User: What surface does this antibody Fv cover on its target, a MoaD/ThiS family protein from a Chloroflexota bacterium?
Target: MAGSRQRGPMSGNLTVFVPIGMRPLTGGLRTVSASGATISQVIDDLESRYPGFHMSLVEEGRLKSSLTIAVNSVEQPLGLLARVPKGAEIHIIQAMAGGKC
Starting antibody: VH: QVQLQQPGAELVRPGASVKLSCKASGYTFTDHFMNWFKQRPDQGLEWIGRIYPGNGVAHYNQKFKDKAILTVDRSSSTAYMQLSSLTSEDSAVYYCTRAIDVYSSTDVFDYWGQGTSVTVSS VL: DVVMTQTPLSLPVSLGDQASISCRSSQTLLDTDGDNALHWYLQKPGQSPKLLIYKASNLDSGVPDRFSGSGSGTDFTLKISRVEAEDLGVYFCSQDAHDDITFGGGTKLEIK

Backbone model:
Amino acid sequence: MAGSRQRGPMSGNLTVFVPIGMRPLTGGLRTVSASGATISQVIDDLESRYPGFHMSLVEEGRLKSSLTIAVNSVEQPLGLLARVPKGAEIHIIQAMAGGKC
Amino acid sequence: QVQLQQPGAELVRPGASVKLSCKASGYTFTDHFMNWFKQRPDQGLEWIGRIYPGNGVAHYNQKFKDKAILTVDRSSSTAYMQLSSLTSEDSAVYYCTRAIDVYSSTDVFDYWGQGTSVTVSS
Amino acid sequence: DVVMTQTPLSLPVSLGDQASISCRSSQTLLDTDGDNALHWYLQKPGQSPKLLIYKASNLDSGVPDRFSGSGSGTDFTLKISRVEAEDLGVYFCSQDAHDDITFGGGTKLEIK
């Protein structure tokens, strides 16, 4: 394996569930793999492979107020600072266009 | 009037590469995935992959990961598919088609190019 | 891989006949929204495919009401109540309930 794909604790075994509003960024994938020890690091990893994720998720250095992040089905009020255990499933929950119906 | 323009035919030799074009007009290029299909009479329609023109990220059918490369040129509203290491199995009609909306949960293909007939002959 | 199986492979008809085409998938096509991600296309000779029905039962704009679609999960049917000459060609079902898109092998509707 090339050295760039096998790294220490940040090597990606995380699963990120992509909301429909961000589906174009992944070329239409509903789930993608990622790495990172915090949500901020996970977003940086996603951005490096799927341009546009950071702008979709982050506003003024904070997670957008319209978003909820869940790690292993537990909502994370710390947002970008939330820690992510190895092998976690991350759900990004976004309000639908025009708000909730 | 949505249009997807493809060249009609390409004659290529085995082992070569070919780059097929699909010029879009009549709609906002970045609002729709561009998809590519291969059609042979005995194989039906095979999905090759899709690309989001907004950021150039593609997702491929596993069968075609080592065969096809999808790209876009946003300034000319043109999608491209490069096919490499051509064999007689690559002789087919190749279509580009757009999905109805990048934010739809469903990929429905409402406009298709007329197809490029690729013939690989030695 | 989702396998889409269409039957019959060829369907000879007389004009005015009713026609029925089956599409079966190896996996459920219900998506997380409860919609069947199953669509029908017609390809006439020398032409590219054209959308007829999306999400199992919804007719695309301009498609005559003699076409209908039904089914759920893994079994789907397209029906034509009275076949006309412009209906002849190859019918394909497709799915996008999963990351990859697959088409059925096609059903050729042709004159007896």

Model: It covers a helical stretch around R23 to T26, the following loop from G27 to R30, and nearby Y50 and P51. Numbering is sequential along each chain; antibody residues are marked heavy or light, and all others are the target's. Every structure here is predicted, and every binding outcome is computed from those structures, not measured.

User: The starting design is the current lead. What does heavy V102I + Y103D + D107N do?

Model: In CDR-H3, heavy V102 rests on P24, heavy Y103 lies against G21 and P24, and heavy D107 forms a salt bridge with R23. The variant is strongly disfavored by the calculation and has no reliable pose. Losing both an aromatic ring and a charge pair may be responsible.

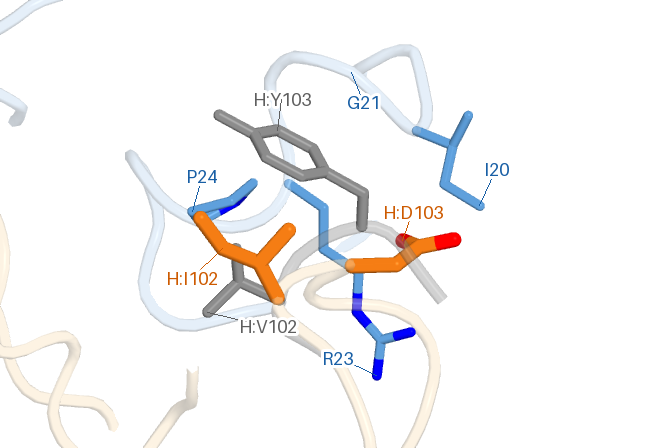
Heavy Y103D and V102I are laid onto the earlier pose near I20, G21, R23 and P24, with old side chains gray, new ones orange and target residues blue. These views use one predicted model apiece and draw its polar contacts as dashes; the text goes by what most predictions agree on, which may be fewer bonds.

User: And heavy D107Y + light T32I?

Model: Heavy D107 pairs with R23, while light T32, in CDR-L1, has no consistent contact. The calculation is indifferent. The pose shifts, with heavy Y107 lying against I20 and hydrogen-bonding to its backbone, and light I32 meeting H91. These contacts may offset the lost salt bridge.

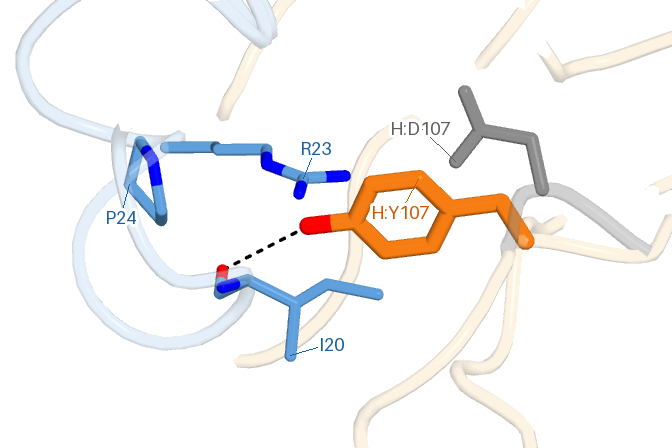
Heavy D107Y is shown by I20, R23 and P24, with the old binder laid onto the new pose.

User: How does heavy F33P + Y52R fare?

Model: Heavy F33, in CDR-H1, covers P24, G27 and G28, and heavy Y52, in CDR-H2, covers P24 and L25. The calculation strongly disfavors the pair, and no dependable pose emerges. Proline may distort the binder's backbone, and arginine brings charge to a nonpolar patch.

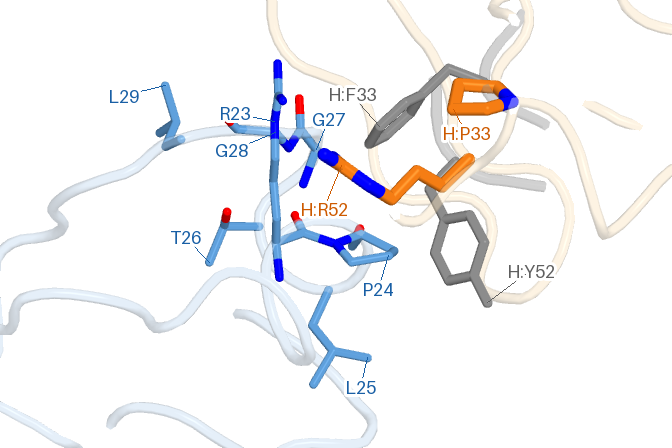
Heavy Y52R and F33P are laid onto the earlier pose beside R23 through L29.

User: What about light T32I alone?

Model: Light T32 has no regular partner on the target. The result is essentially unchanged. The isoleucine only grazes R23 and R30, probably too lightly to matter.

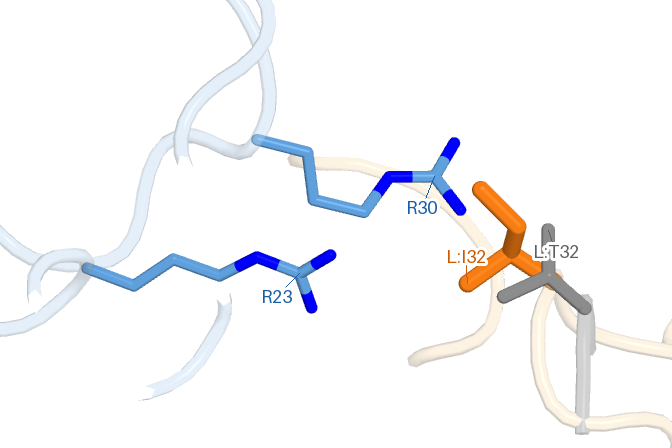
Light T32I is shown with R23 and R30.

User: What happens with heavy R50K + Y103W + T106E?

Model: Heavy R50, in CDR-H2, lies over G27 and G28 and hydrogen-bonds to the G27 backbone, despite the like charge of nearby R23. Heavy Y103 touches G21 and P24, and heavy T106 brushes R23. This variant is heavily disfavored, with no trustworthy pose. Lysine may fail to reproduce arginine's flat, hydrogen-bonding tip, though any of the three could contribute.

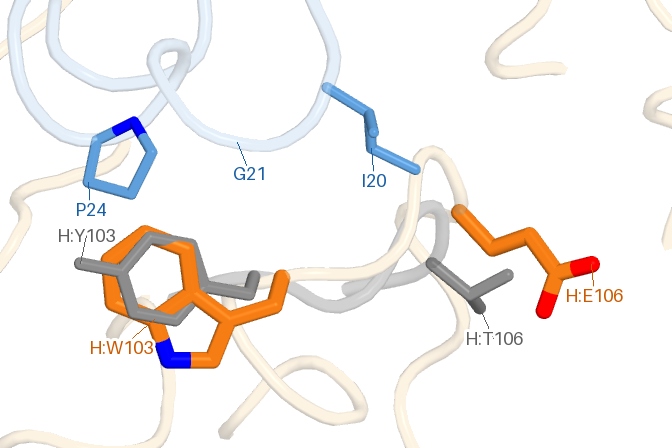
Heavy Y103W and T106E are shown near I20, G21 and P24.

User: And heavy R50S + Y52F?

Model: Heavy R50 holds the two glycines, and heavy Y52 sits on P24 and L25. The calculation plainly disfavors this, and the pose is uncertain. Serine is probably too short to reach the glycines, but its effect is not isolated.

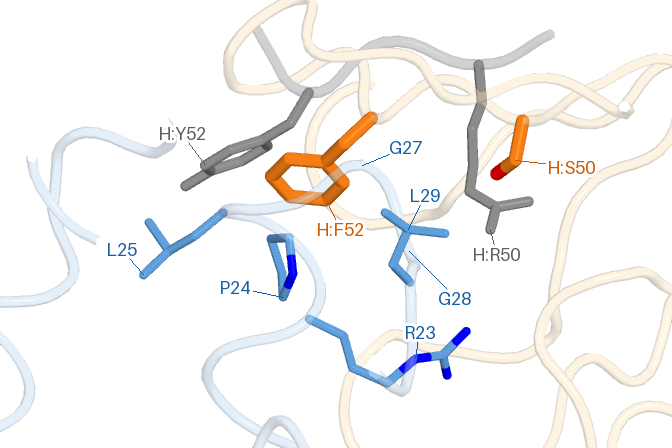
Heavy R50S and Y52F are shown by R23, P24, L25, G27, G28 and L29.

User: What does heavy S104P do?

Model: Heavy S104 hydrogen-bonds to R23 through its own backbone. The substitution is strongly disfavored and leaves no convincing pose. Proline restricts backbone angles, so it may bend CDR-H3 out of its contacting shape.

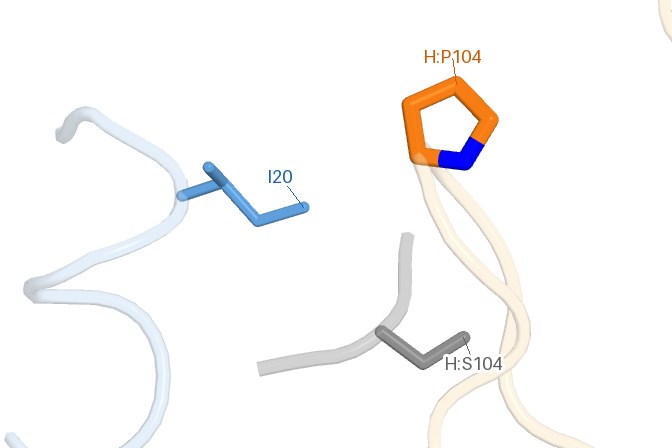
Heavy S104P is laid onto the earlier pose near I20.

User: How about heavy S105D?

Model: Heavy S105 only skims I20, R23 and R30. The calculation has no real preference. The aspartate settles against I20 without pairing with either arginine, which may be why its charge adds nothing.

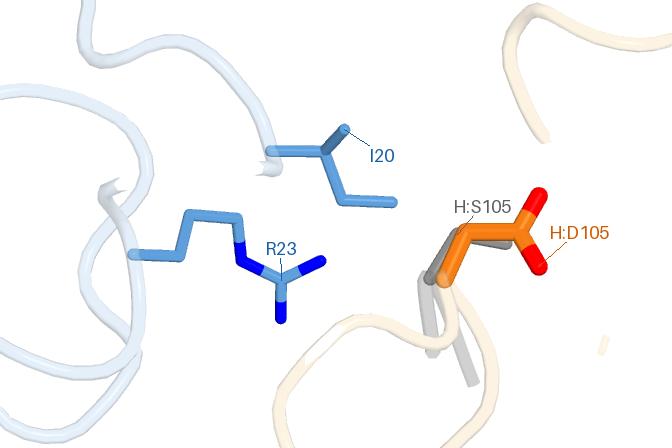
Heavy S105D is shown with I20 and R23.

User: What comes of heavy F33K + Y52F + light D99S?

Model: The two heavy-chain rings flank P24, while light D99, in CDR-L3, touches L29 and forms a salt bridge with R30. The combination is sharply disfavored by the calculation, without a credible pose. Adding a positive charge and removing a negative one probably suits this arginine-bearing surface poorly.

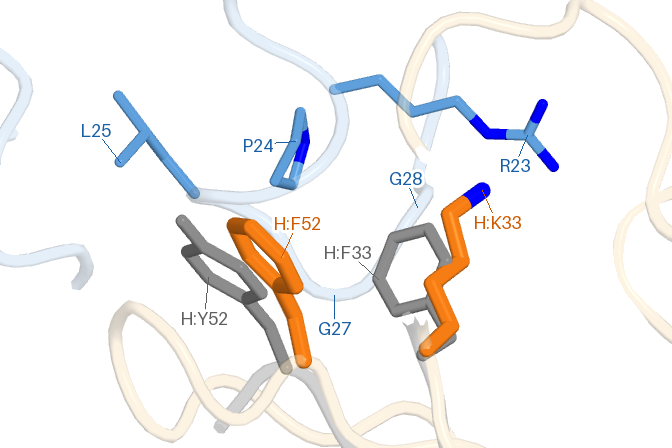
Heavy F33K and Y52F are laid onto the earlier pose by R23, P24, L25, G27 and G28.

User: And heavy D107Y + F109L?

Model: Heavy D107 pairs with R23, and heavy F109 has no lasting target contact. The calculation favors this variant, which becomes the current lead. Heavy Y107 again meets I20 and its backbone, and heavy N55 trades backbone bonds with L25 and P51 for one with P24. The same changes accompanied the earlier neutral result, so contacts alone do not explain the gain. Heavy L109 stays off the target but might help the loop settle.

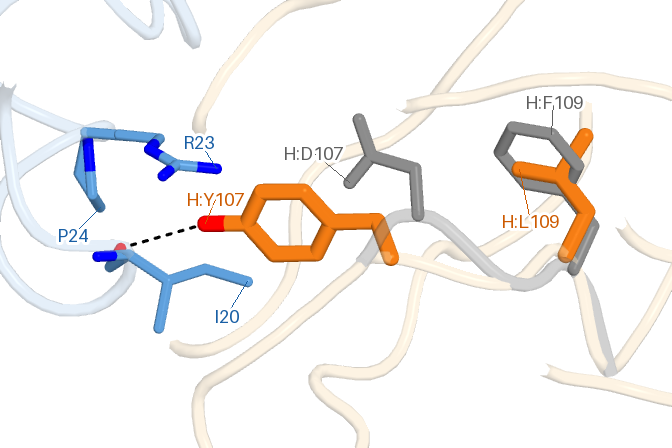
Heavy D107Y and F109L are shown by I20, R23 and P24, with the old binder laid onto the new pose.

User: From there, what about heavy Y52R + Y107S + light T32G?

Model: Heavy Y52 touches P24, heavy Y107 holds I20, and light T32 grazes F17 and H91. These substitutions are strongly disfavored, and no firm pose is found. Two contacting rings disappear together, which may leave too little nonpolar contact.

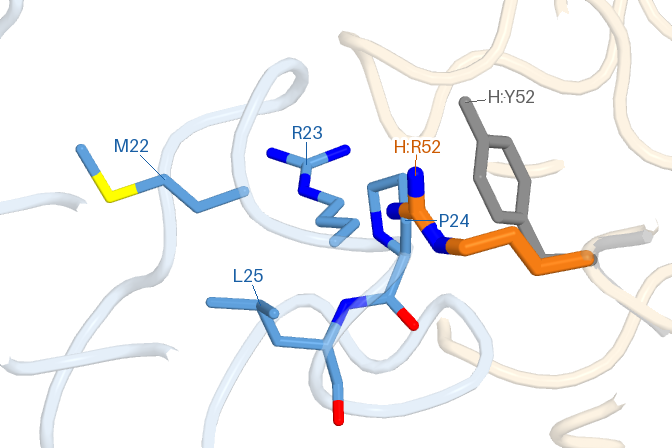
Heavy Y52R is laid onto the earlier pose beside M22, R23, P24 and L25.

User: How does heavy F33L do?

Model: Heavy F33 now spans R23, P24, G27 and G28. Leucine is favored by the calculation and joins the current lead. It touches just P24 and G27, while heavy Y52 regains L25 and heavy N55 returns to the L25 and P51 backbones. A smaller hydrophobic side chain seems to let CDR-H2 seat better.

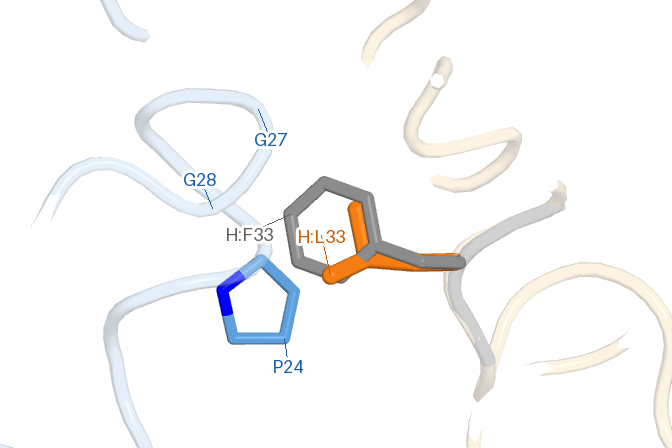
Heavy F33L is shown by P24, G27 and G28, with the old binder laid onto the new pose.

User: And heavy N55S + light D96E?

Model: Heavy N55 makes those two backbone bonds and rests on P51, while the backbone of light D96 bonds to R30. The calculation comes out strongly against the pair, with no reliable pose. Both substitutions keep polarity but change length, which may upset closely spaced hydrogen bonds.

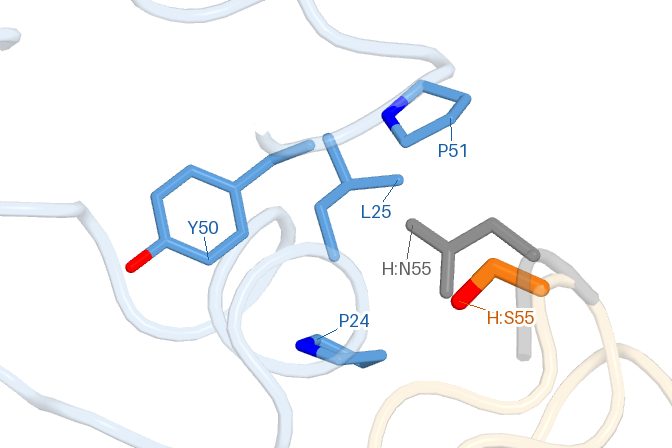
Heavy N55S is shown with P24, L25, Y50 and P51.

User: What does light L59R do?

Model: Light L59, in CDR-L2, makes no sustained target contact. The outcome is neutral. Arginine makes none either, so the position is probably too remote to matter.

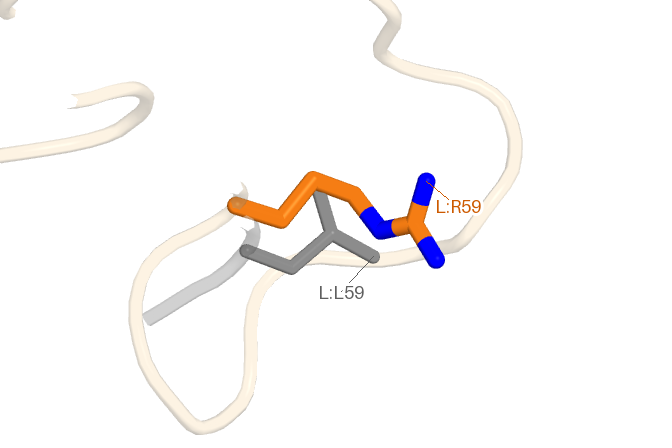
Light L59R is shown with no target residue close enough to draw.

User: What about heavy Y103W + T106V + light T32I?

Model: In the current lead, heavy Y103 and light T32 lack stable contacts, and heavy T106 brushes I20 and R30. The trio is favored and becomes the current lead. The pose shifts: heavy V106 rests on P24, light I32 on R30, and heavy Y107 gains G28 and R30, bonding to the G28 backbone. Heavy W103 has no stable contact, and heavy S105 loses a backbone bond to R30. Added nonpolar contact may explain the gain, but no single substitution can be credited.

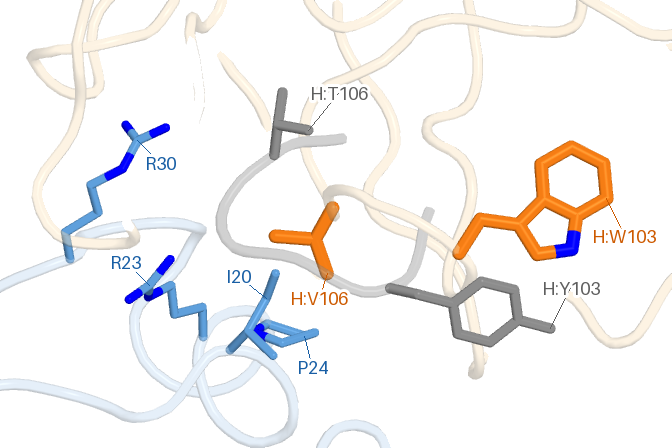
Heavy Y103W and T106V are shown by I20, R23, P24 and R30.

User: And heavy Y52F + V102D + V108A?

Model: Heavy Y52 covers P24 and L25, while neither valine now holds the target. The calculation favors this set, so it carries forward as the current lead. Heavy F52 keeps both contacts, heavy D102 grazes I20 and K100, heavy A108 stays clear, and heavy W103 gains K100. That new contact may help. The ring evidently needs no hydroxyl here, suggesting that the earlier losses involving heavy Y52F came from its companions.

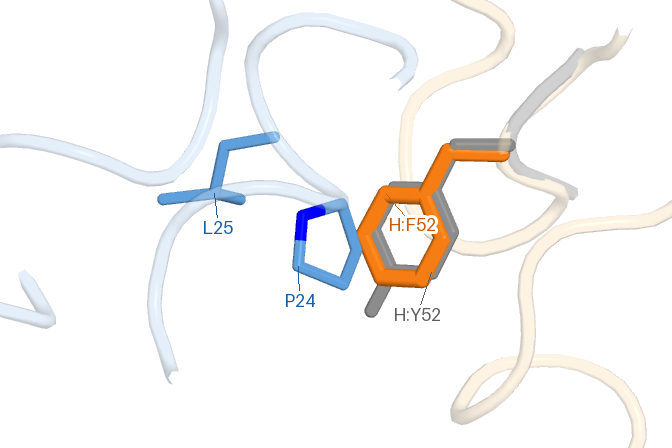
Heavy Y52F is shown against P24 and L25.

User: How does heavy V57I + S104F + light A97E fare?

Model: Heavy V57 sits on T26 and Y50, heavy S104 skims I20, and the backbone of light A97 bonds to R30. The variant is strongly disfavored by the calculation. Heavy F104 contacts R23, P24 and G28, but heavy I57 moves to G27 and light E97 hardly reaches R30. Heavy L33 loses P24, and heavy R50 loses its G27 packing and G28 backbone bond. The added bulk probably displaces established contacts.

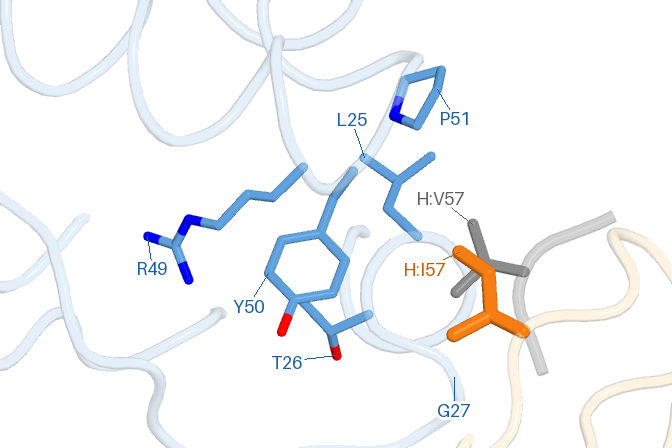
Heavy V57I is shown with L25, T26, G27, R49, Y50 and P51.

User: And heavy R50W?

Model: Heavy R50 lies across G27 and G28, hydrogen-bonding to both backbones. The calculation strongly disfavors tryptophan, and no dependable pose remains. Like lysine and serine, it probably cannot match arginine's combination of reach and multiple hydrogen-bond donors.

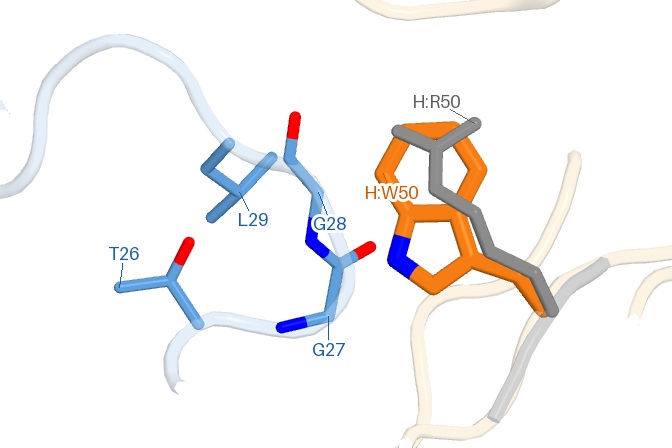
Heavy R50W is laid onto the earlier pose beside T26, G27, G28 and L29.

User: Which design is best overall?

Model: The current lead, carrying heavy F33L + Y52F + V102D + Y103W + T106V + D107Y + V108A + F109L + light T32I. It is strongly favored over the start, with a confidently predicted interface.
Final antibody: VH: QVQLQQPGAELVRPGASVKLSCKASGYTFTDHLMNWFKQRPDQGLEWIGRIFPGNGVAHYNQKFKDKAILTVDRSSSTAYMQLSSLTSEDSAVYYCTRAIDDWSSVYALDYWGQGTSVTVSS VL: DVVMTQTPLSLPVSLGDQASISCRSSQTLLDIDGDNALHWYLQKPGQSPKLLIYKASNLDSGVPDRFSGSGSGTDFTLKISRVEAEDLGVYFCSQDAHDDITFGGGTKLEIK

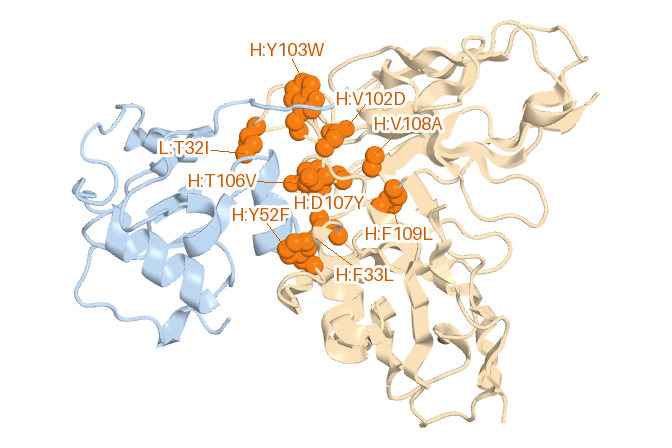
The whole final complex shows the target in pale blue, the binder in pale orange and side chains that differ from the start as orange spheres.

User: What does this target want from a binder?

Model: The predictions favor nonpolar side chains around P24 and L25: leucine at heavy 33, an aromatic ring at heavy 52 and, less certainly, valine at heavy 106. They favor keeping hydrogen-bond donors aimed at exposed backbone, with heavy R50 on G27 and G28, and heavy N55 on L25 and P51. In the best model, compact heavy V57 fits T26 and Y50, heavy Y107 spans R23, G28 and R30, and heavy W103 covers G99 to C101.

The light chain supplies negative charge. Light D31, D96 and D99 pair with R30 and light D33 with R23, while light I32 touches F17 and R30.

The predictions argue against replacing heavy R50 or putting proline at heavy 104. From combined substitutions, they also caution against positive charge at heavy 33 or 52, proline at heavy 33, shortening heavy N55, extra bulk at heavy 57 and 104, and disturbing the CDR-L3 residues around R30.